# Fitting a helical minibinder to an NlpC/P60 family protein

How does a small helical protein cover a surface that mixes nonpolar side chains, exposed backbone groups and charges of both signs? It has to shield the greasy parts from water without stranding polar groups. That is the problem at this site on an NlpC/P60 family protein from an unclassified member of the Caudoviricetes. All structures and outcomes here come from structure prediction, not from measurement.

Target: MKAEDYINSVIGKPWAICAEGPEEFDCWGLVLDSFRKLDGIELPQVTSYTNELNSKGASGAEAIKSGSYIKCEPHDGAIMAAFFEDKFVHTGRCLCGGVVHATSGLSVRFDKYRVINATNQRVEYFKYAPNTAS

Starting binder: MTYYERIMPFLVERVYAINKVAKEEFGPDSMEEQVDLVKMVMERFLGPVTDEEVEAFIRKVNN

The two are predicted to dock like this:
């Protein structure tokens, strides 16, 4: 599956807490689905995922902190992570020169990096590197 | 400082940043795009808002 085809298949689909597709996504759930569909990779499952206390934001933050991820420059295939006052608040998948992401209360969007930078206080990028010690 | 007191200056900063980037990416008549982008930010921190409320906020901030 090409990256453009993946983006077109998810654009406009609604946000839902703890959703991983195919019809609804939360921000981290969309990242998980993109790795499954584009890379054939099941990202490592983080600790228990419960209702309000273990929201998608907490799960994404824990995965990036504890998993095999390396901070990088933005590129196709990377994970975008957004922070407010150093707290993880949002994430998306870097594809086709921008970020595909699901945001609460809205639908899945594709936004160019400049737009991602304008809509967030601080943005960092990570690549999944399972053969590197974290 | 309350959550609202921390978030509101941040939202004002985002409105300015979004105005600049939207004009560069979508042209000078970019209010529809600005509403979409500001709504995305506002809803993340404040919960549901209408397009009309978002446009009013953008106009108030930009004067």
């Amino acid at each position: 599956m090409k990256a453009e085809d993946y983006i077109n298949s998810v654009i406009g689909k609604p946000w839902a807490i703890c959703a991983e597709g195919p019809e609804e996504f939360d921000c981290w759930g969309l990242v998980l689905d993109s790795f499954r569909k584009l890379d054939g990779i099941e990202l490592p499952q983080v600790t228990s995922y419960t209702n309000e206390l273990n929201s998608k934001g907490a799960s994404g933050a824990e995965a990036i902190k504890s998993g095999s991820y390396i901070k990088c420059e933005p590129h196709d295939g990377a994970i975008m992570a957004a922070f407010f006052e150093d707290k993880f608040v949002h994430t998306g998948r870097c594809l086709c020169g921008g970020v595909v992401h699901a945001t609460s209360g809205l639908s899945v969007r594709f936004d160019k990096y400049r737009v991602i930078n304008a809509t967030n206080q601080r943005v960092e990028y990570f690549k999944y590197a399972p053969n590197t010690a974290s | 400082m309350t959550y609202y007191e921390r978030i509101m200056p941040f939202l004002v900063e985002r409105v300015y940043a979004i105005n600049k980037v939207a004009k560069e990416e979508f042209g000078p008549d970019s209010m529809e795009e600005q509403v979409d982008l500001v709504k995305m930010v506002m809803e993340r921190f404040l919960g549901p808002v209408t397009d009309e409320e978002v446009e009013a906020f953008i106009r108030k901030v930009n004067n």

The binder meets the target with its first two helices. Its Ile7, Phe10 and Phe45 gather around target Phe84, while Ala17, Ile18, Val21, Leu37 and Val41 cover a target helix bearing Val115, Ala118 and Thr119. Salt bridges and hydrogen bonds accompany this packing. Each variant is made from the running best, initially the starting binder, and every edited residue belongs to the binder.

## 1. Ile18 and Glu24

With glutamate in place of Ile18 and threonine in place of Glu24, predicted binding is far weaker. In the first helix, Ile18 rests on target Ala118 and Thr119, and Glu24 pairs with target Arg114. The variant cannot be placed reliably, so its contacts are unknown. Burying a charge and losing a salt bridge could each be costly, and both edits are dropped.

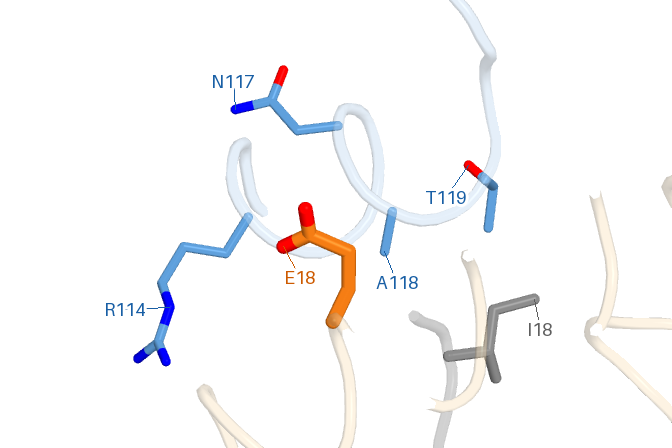
Glutamate in place of Ile18, laid onto the earlier pose, with the old side chain gray, the new one orange and target Arg114, Asn117, Ala118 and Thr119 blue. In every panel, a dashed line is a polar contact in that particular model; the discussion ignores those that don't recur across predictions.

## 2. Arg6 and Arg44

Asparagine in place of both Arg6 and Arg44 comes out far behind in the prediction. Arg6 forms a salt bridge with target Glu85, while Arg44, in the second helix, lies against target His90 and hydrogen-bonds to target Asn120. The asparagines only graze the surface. They probably lack the reach, though the cost cannot be divided between them.

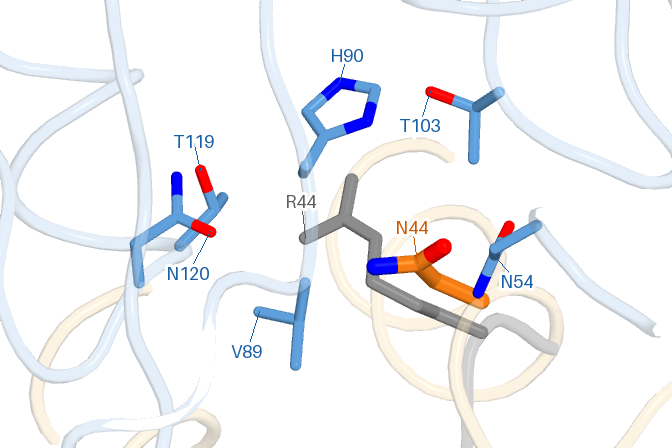
Asparagine in place of Arg44, with target Val89, His90, Thr103 and Asn120.

## 3. Arg6 and Ala17

Valine in place of Arg6, with lysine in place of Ala17, leaves predicted binding about the same. Val6 gives up the salt bridge but touches target Phe84 and Glu85, and Lys17 keeps alanine's contact with target Ala118. Binder Phe45 also slips off target Val89. The charge pair at position 6 therefore seems replaceable, at least in this combination. Ties are not carried forward.

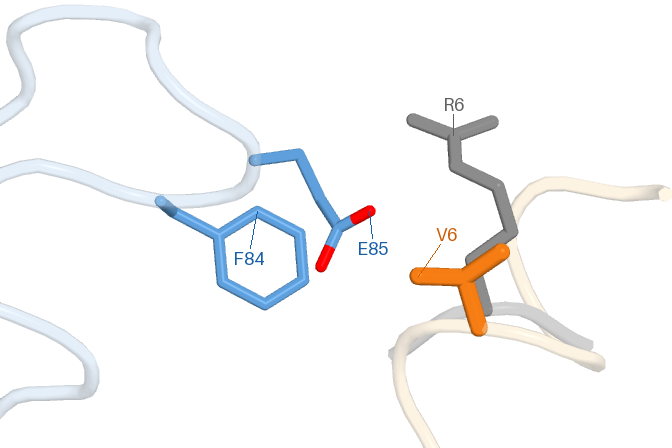
Valine in place of Arg6, beside target Phe84 and Glu85.

## 4. Glu24 and Val41

Aspartate in place of Glu24 and threonine in place of Val41 make the modelled interaction weaker. Asp24 retains the salt bridge to target Arg114, while Thr41 trades valine's packing against target Thr119 for a hydrogen bond to its backbone. That bond may not repay the cost of taking a hydroxyl out of water, or the shorter acid may pair less comfortably.

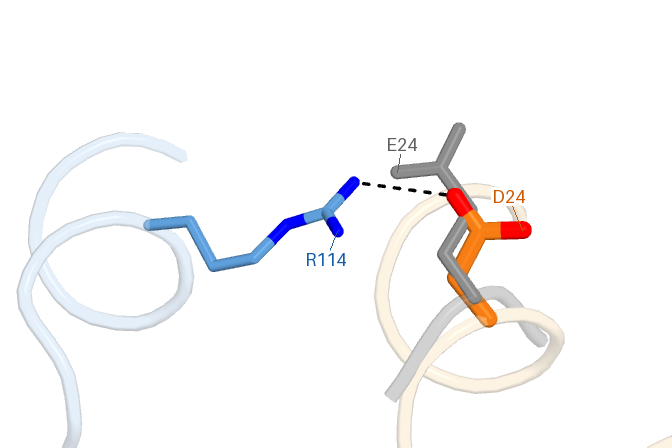
Aspartate in place of Glu24, with target Arg114.

## 5. Asn62

Leucine in place of Asn62 makes no clear difference to the prediction. The position lies in the third helix, near the chain's end, where neither side chain holds a contact with the target.

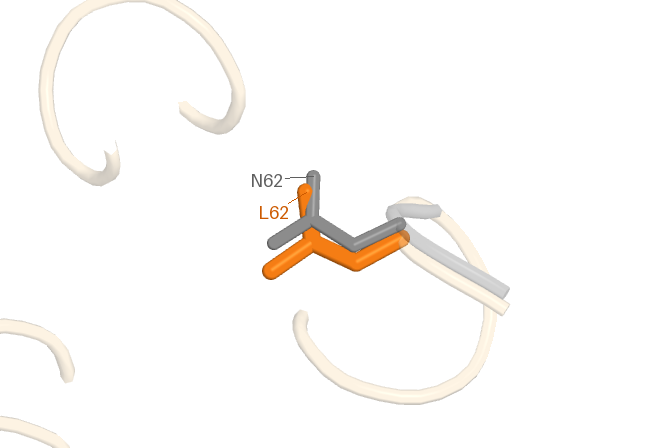
Leucine in place of Asn62, with no target residue near enough to draw.

## 6. Val54

Threonine in place of Val54 comes out level in the calculation. This third-helix edit adds polarity at similar size, and neither residue engages the target, which probably explains the indifference.

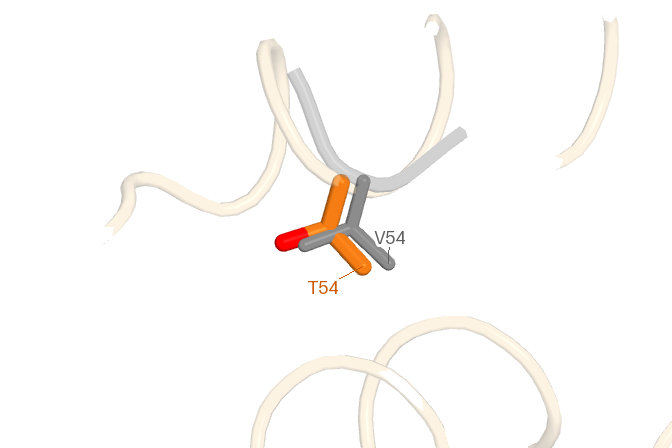
Threonine in place of Val54, with no target residue nearby.

## 7. Glu43

The variant with leucine in place of Glu43 is predicted to bind better. The second-helix glutamate only brushes target Ser104, Gly105 and Leu106, whereas leucine settles against Leu106. The gain could come from the nonpolar contact or from removing an acid that has no positive partner there. Leu43 is carried forward in the new running best.

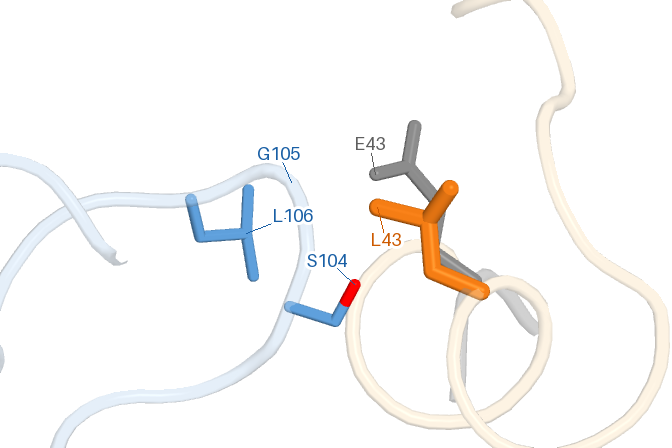
Leucine in place of Glu43, beside target Ser104, Gly105 and Leu106.

## 8. Glu32

With alanine in place of Glu32, the modelled interaction is essentially unchanged. This edit also removes an acid from the second helix, but at a position with no lasting target contact before or after.

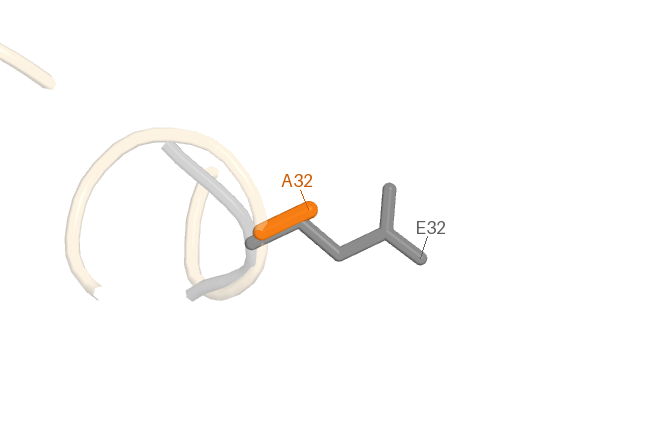
Alanine in place of Glu32, with no target residue in drawing range.

## 9. Arg14 and Ile18

Glutamate in place of Arg14, together with valine in place of Ile18, is strongly disfavored by the calculation. In the running best, Arg14 hydrogen-bonds to the backbone of target Asn117, Ala118 and Asn120, and Ile18 covers target Ala118 and Thr119. The variant takes a different pose, with Val18 on target Ser104 and Gly105 and Glu14 skimming the same region. Backbone carbonyls at a helix end may repel an acid, and valine may underfill isoleucine's space. Neither effect is isolated here.

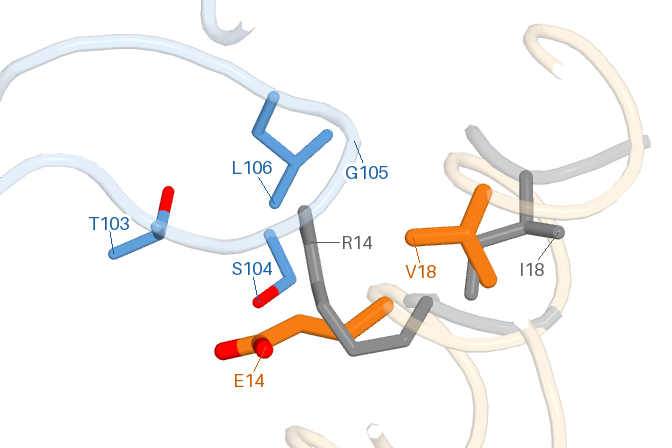
Glutamate in place of Arg14 and valine in place of Ile18, with the old binder laid onto the new pose near target Thr103, Ser104, Gly105 and Leu106.

## 10. Val54

Threonine in place of Val54, now alongside Leu43, again leaves predicted binding about where it was. The position still makes no stable contact with the target.

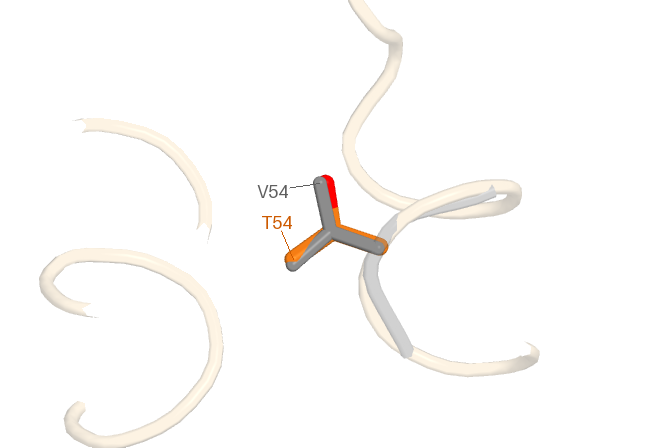
Threonine in place of Val54, with no target residue close enough to show.

## 11. Phe10 and Phe45

With alanine in place of Phe10 and tyrosine in place of Phe45, predicted binding is weaker. Both positions still touch target Phe84, but position 10 loses target Gln121 and position 45 loses target Val89. Binder Arg6 also stops packing against target Glu85, while binder Lys39 picks up target Leu106. Removing one ring and adding a hydroxyl to another plausibly loosens the aromatic cluster.

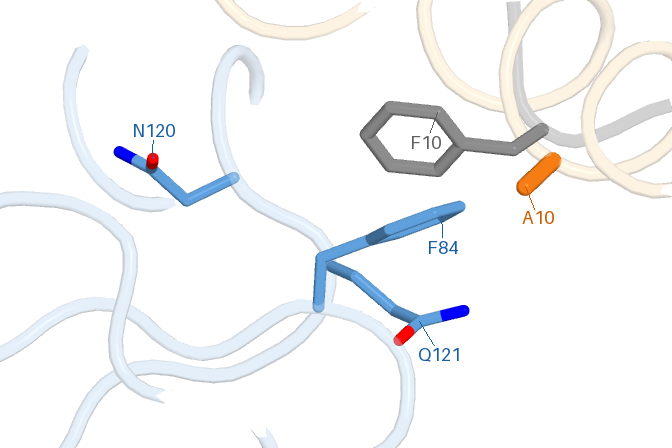
Alanine in place of Phe10, with target Phe84, Asn120 and Gln121.

## 12. Leu43

Serine in place of Leu43 is predicted to bind about as well as the running best. Serine gives up target Leu106 and only skims target Ser104 and Gly105, but binder Lys39 now contacts Leu106 and may compensate. The tie suggests that leucine's earlier gain owes something to the removal of glutamate. Leu43 stays.

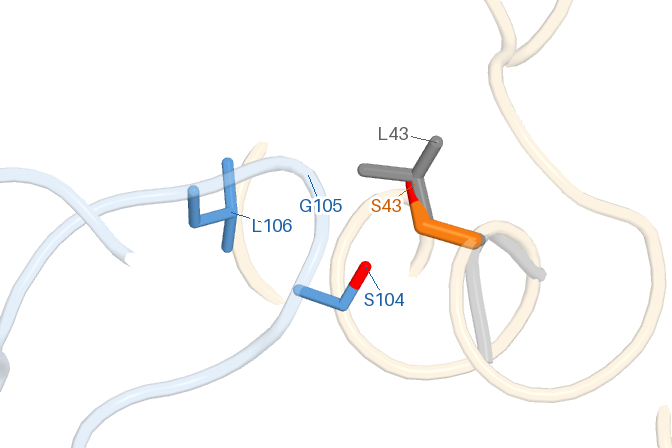
Serine in place of Leu43, beside target Ser104, Gly105 and Leu106.

## 13. Arg14 and Phe45

Lysine in place of both Arg14 and Phe45 comes out behind in the prediction. Lys14 keeps the backbone hydrogen bonds to target Ala118 and Asn120 but loses the one to Asn117. Lys45 touches target Phe84 and no longer reaches Val89, while binder Arg44 gains packing and a hydrogen bond with target Thr103. A charge inside the aromatic cluster is a likely liability, although the pairing leaves that unproven.

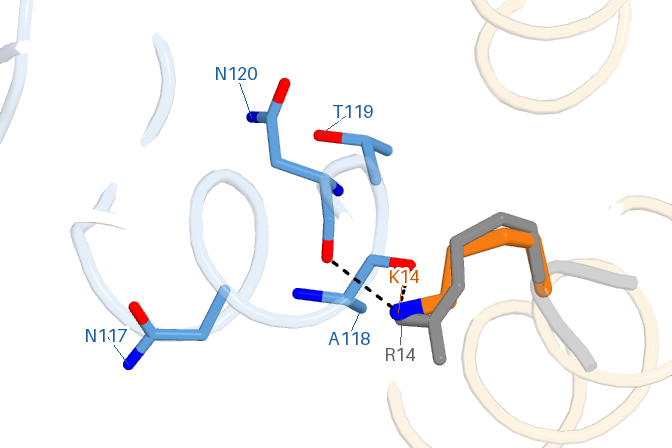
Lysine in place of Arg14, with target Asn117, Ala118, Thr119 and Asn120.

## 14. Leu37 and Arg44

Glutamine in place of Leu37 and methionine in place of Arg44 weaken the modelled interaction. Gln37 keeps target Val115 but loses Thr119. Met44 preserves packing against target Val89 and His90, without arginine's hydrogen bond to Asn120.

Other contacts shift too: binder Asp36 and Met40 engage target Arg109, while binder Arg6, Val21 and Met40 lose packing against target Glu85, Val115 and Thr103, respectively. The added polarity at 37, the missing bond at 44 or both may be responsible.

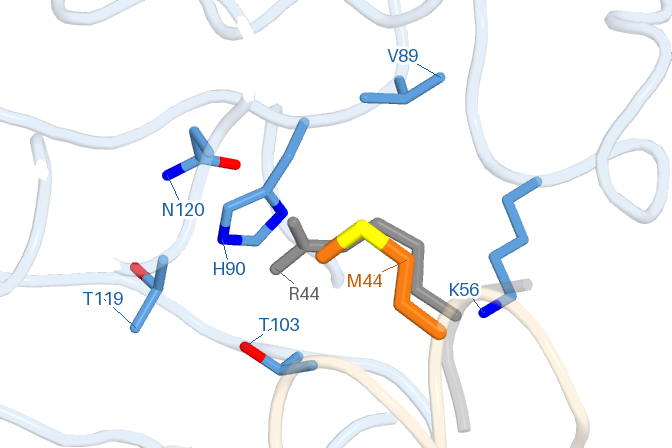
Methionine in place of Arg44, with target Val89, His90, Thr103 and Asn120.

## 15. Asn62

Leucine in place of Asn62, this time with Leu43 present, is neither favored nor disfavored by the calculation. As before, the added nonpolar surface finds no consistent partner on the target.

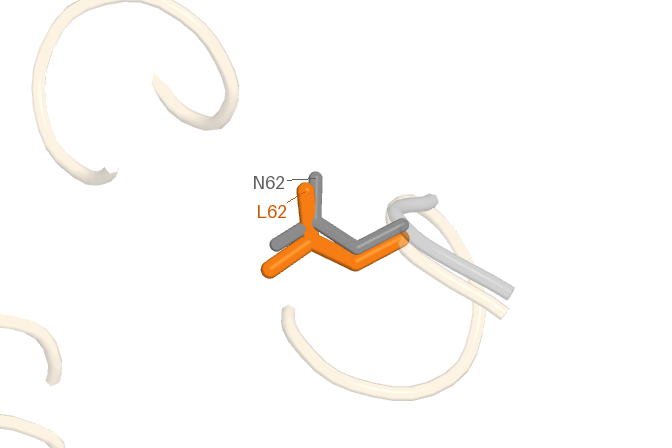
Leucine in place of Asn62, with no target residue close by.

## 16. Pro9 and Leu43

Lysine in place of Pro9, with methionine in place of Leu43, comes out ahead in the prediction. The longer, more flexible Met43 lies against target Gly105 as well as Leu106. Lys9 has no persistent target contact, yet its helix gains some: binder Tyr3 meets target Phe84, and binder Phe10 meets target Asn120. Proline lacks the backbone NH that helices use for hydrogen bonding, so replacing it may let the first helix seat better. Either edit could supply the gain, and both enter the running best.

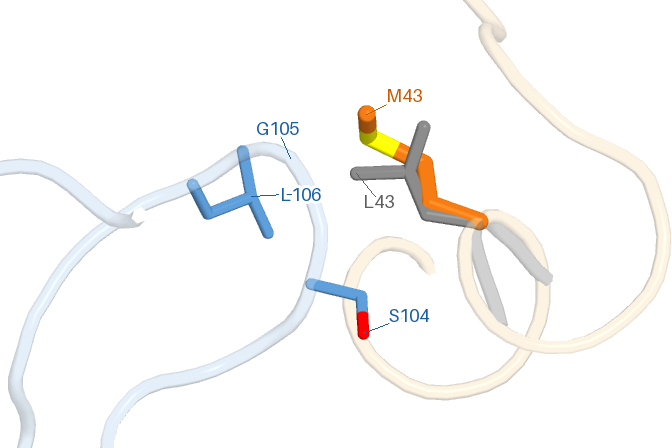
Methionine in place of Leu43, beside target Ser104, Gly105 and Leu106.

## 17. Tyr3 and Asp36

With arginine in place of Tyr3 and threonine in place of Asp36, predicted binding holds about level. Arg3 loses tyrosine's contact with target Phe84, and position 36 only grazes target Arg109 either way. Binder Leu37 also comes off target Thr119. The recently gained Tyr3 contact thus appears dispensable.

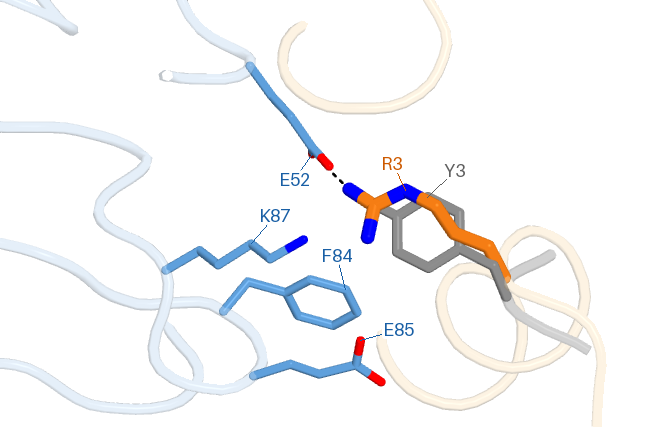
Arginine in place of Tyr3, with target Glu52, Phe84, Glu85 and Lys87.

## 18. Arg14

Isoleucine in place of Arg14 leaves the modelled interaction much the same. It keeps the packing against target Thr119 but gives up the hydrogen bonds to the backbone of target Ala118 and Asn120. Those bonds look important, yet this single edit suggests that nonpolar packing can serve as well in this background. Arg14 is retained.

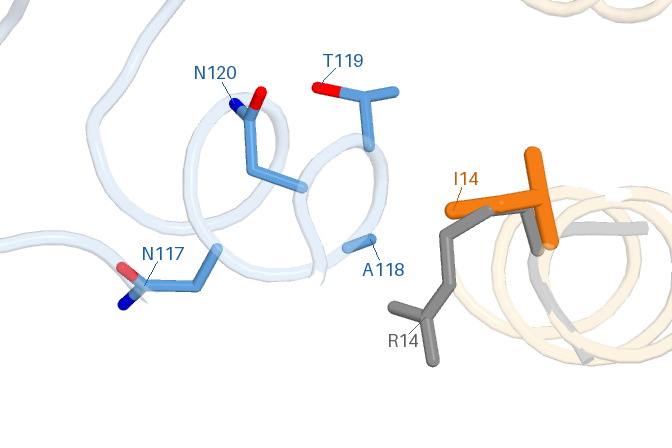
Isoleucine in place of Arg14, with target Asn117, Ala118, Thr119 and Asn120.

## What this target wants from a binder

The overall best is variant 16, which is predicted to bind better than the start and has a confidently modelled interface. It carries lysine in place of Pro9 and methionine in place of Glu43.

Final binder: MTYYERIMKFLVERVYAINKVAKEEFGPDSMEEQVDLVKMVMMRFLGPVTDEEVEAFIRKVNN

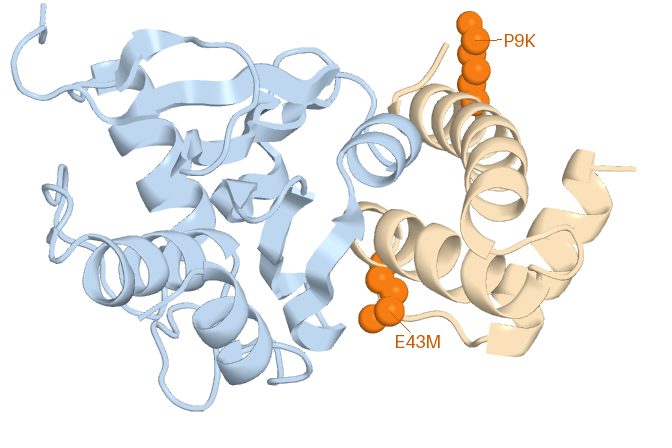
The final complex, with the target pale blue, the binder pale orange and the side chains that differ from the start as orange spheres.

The predictions favor keeping two nonpolar patches: binder Ile7, Phe10 and Phe45 around target Phe84, and binder Ile18, Val21, Leu37 and Val41 over target Val115, Ala118 and Thr119. They also favor arginine at binder position 44, where it both packs and hydrogen-bonds to target Asn120. This evidence comes from paired edits, and for Ile7 and Val21 from contacts alone. Binder Glu24 and Glu25 complement target Arg114, with Glu25 also reaching Lys112, though their separate worth is untested.

At binder position 43, the calculation prefers an uncharged side chain to glutamate, and does best with methionine accompanied by lysine in place of Pro9. It tolerates valine at 6 and isoleucine at 14, and is indifferent to the edits tried at 3, 17, 32, 36, 54 and 62. The combinations it disfavors put an acid at 14 or 18, replace Arg44, or bring smaller or more polar side chains into the two nonpolar patches.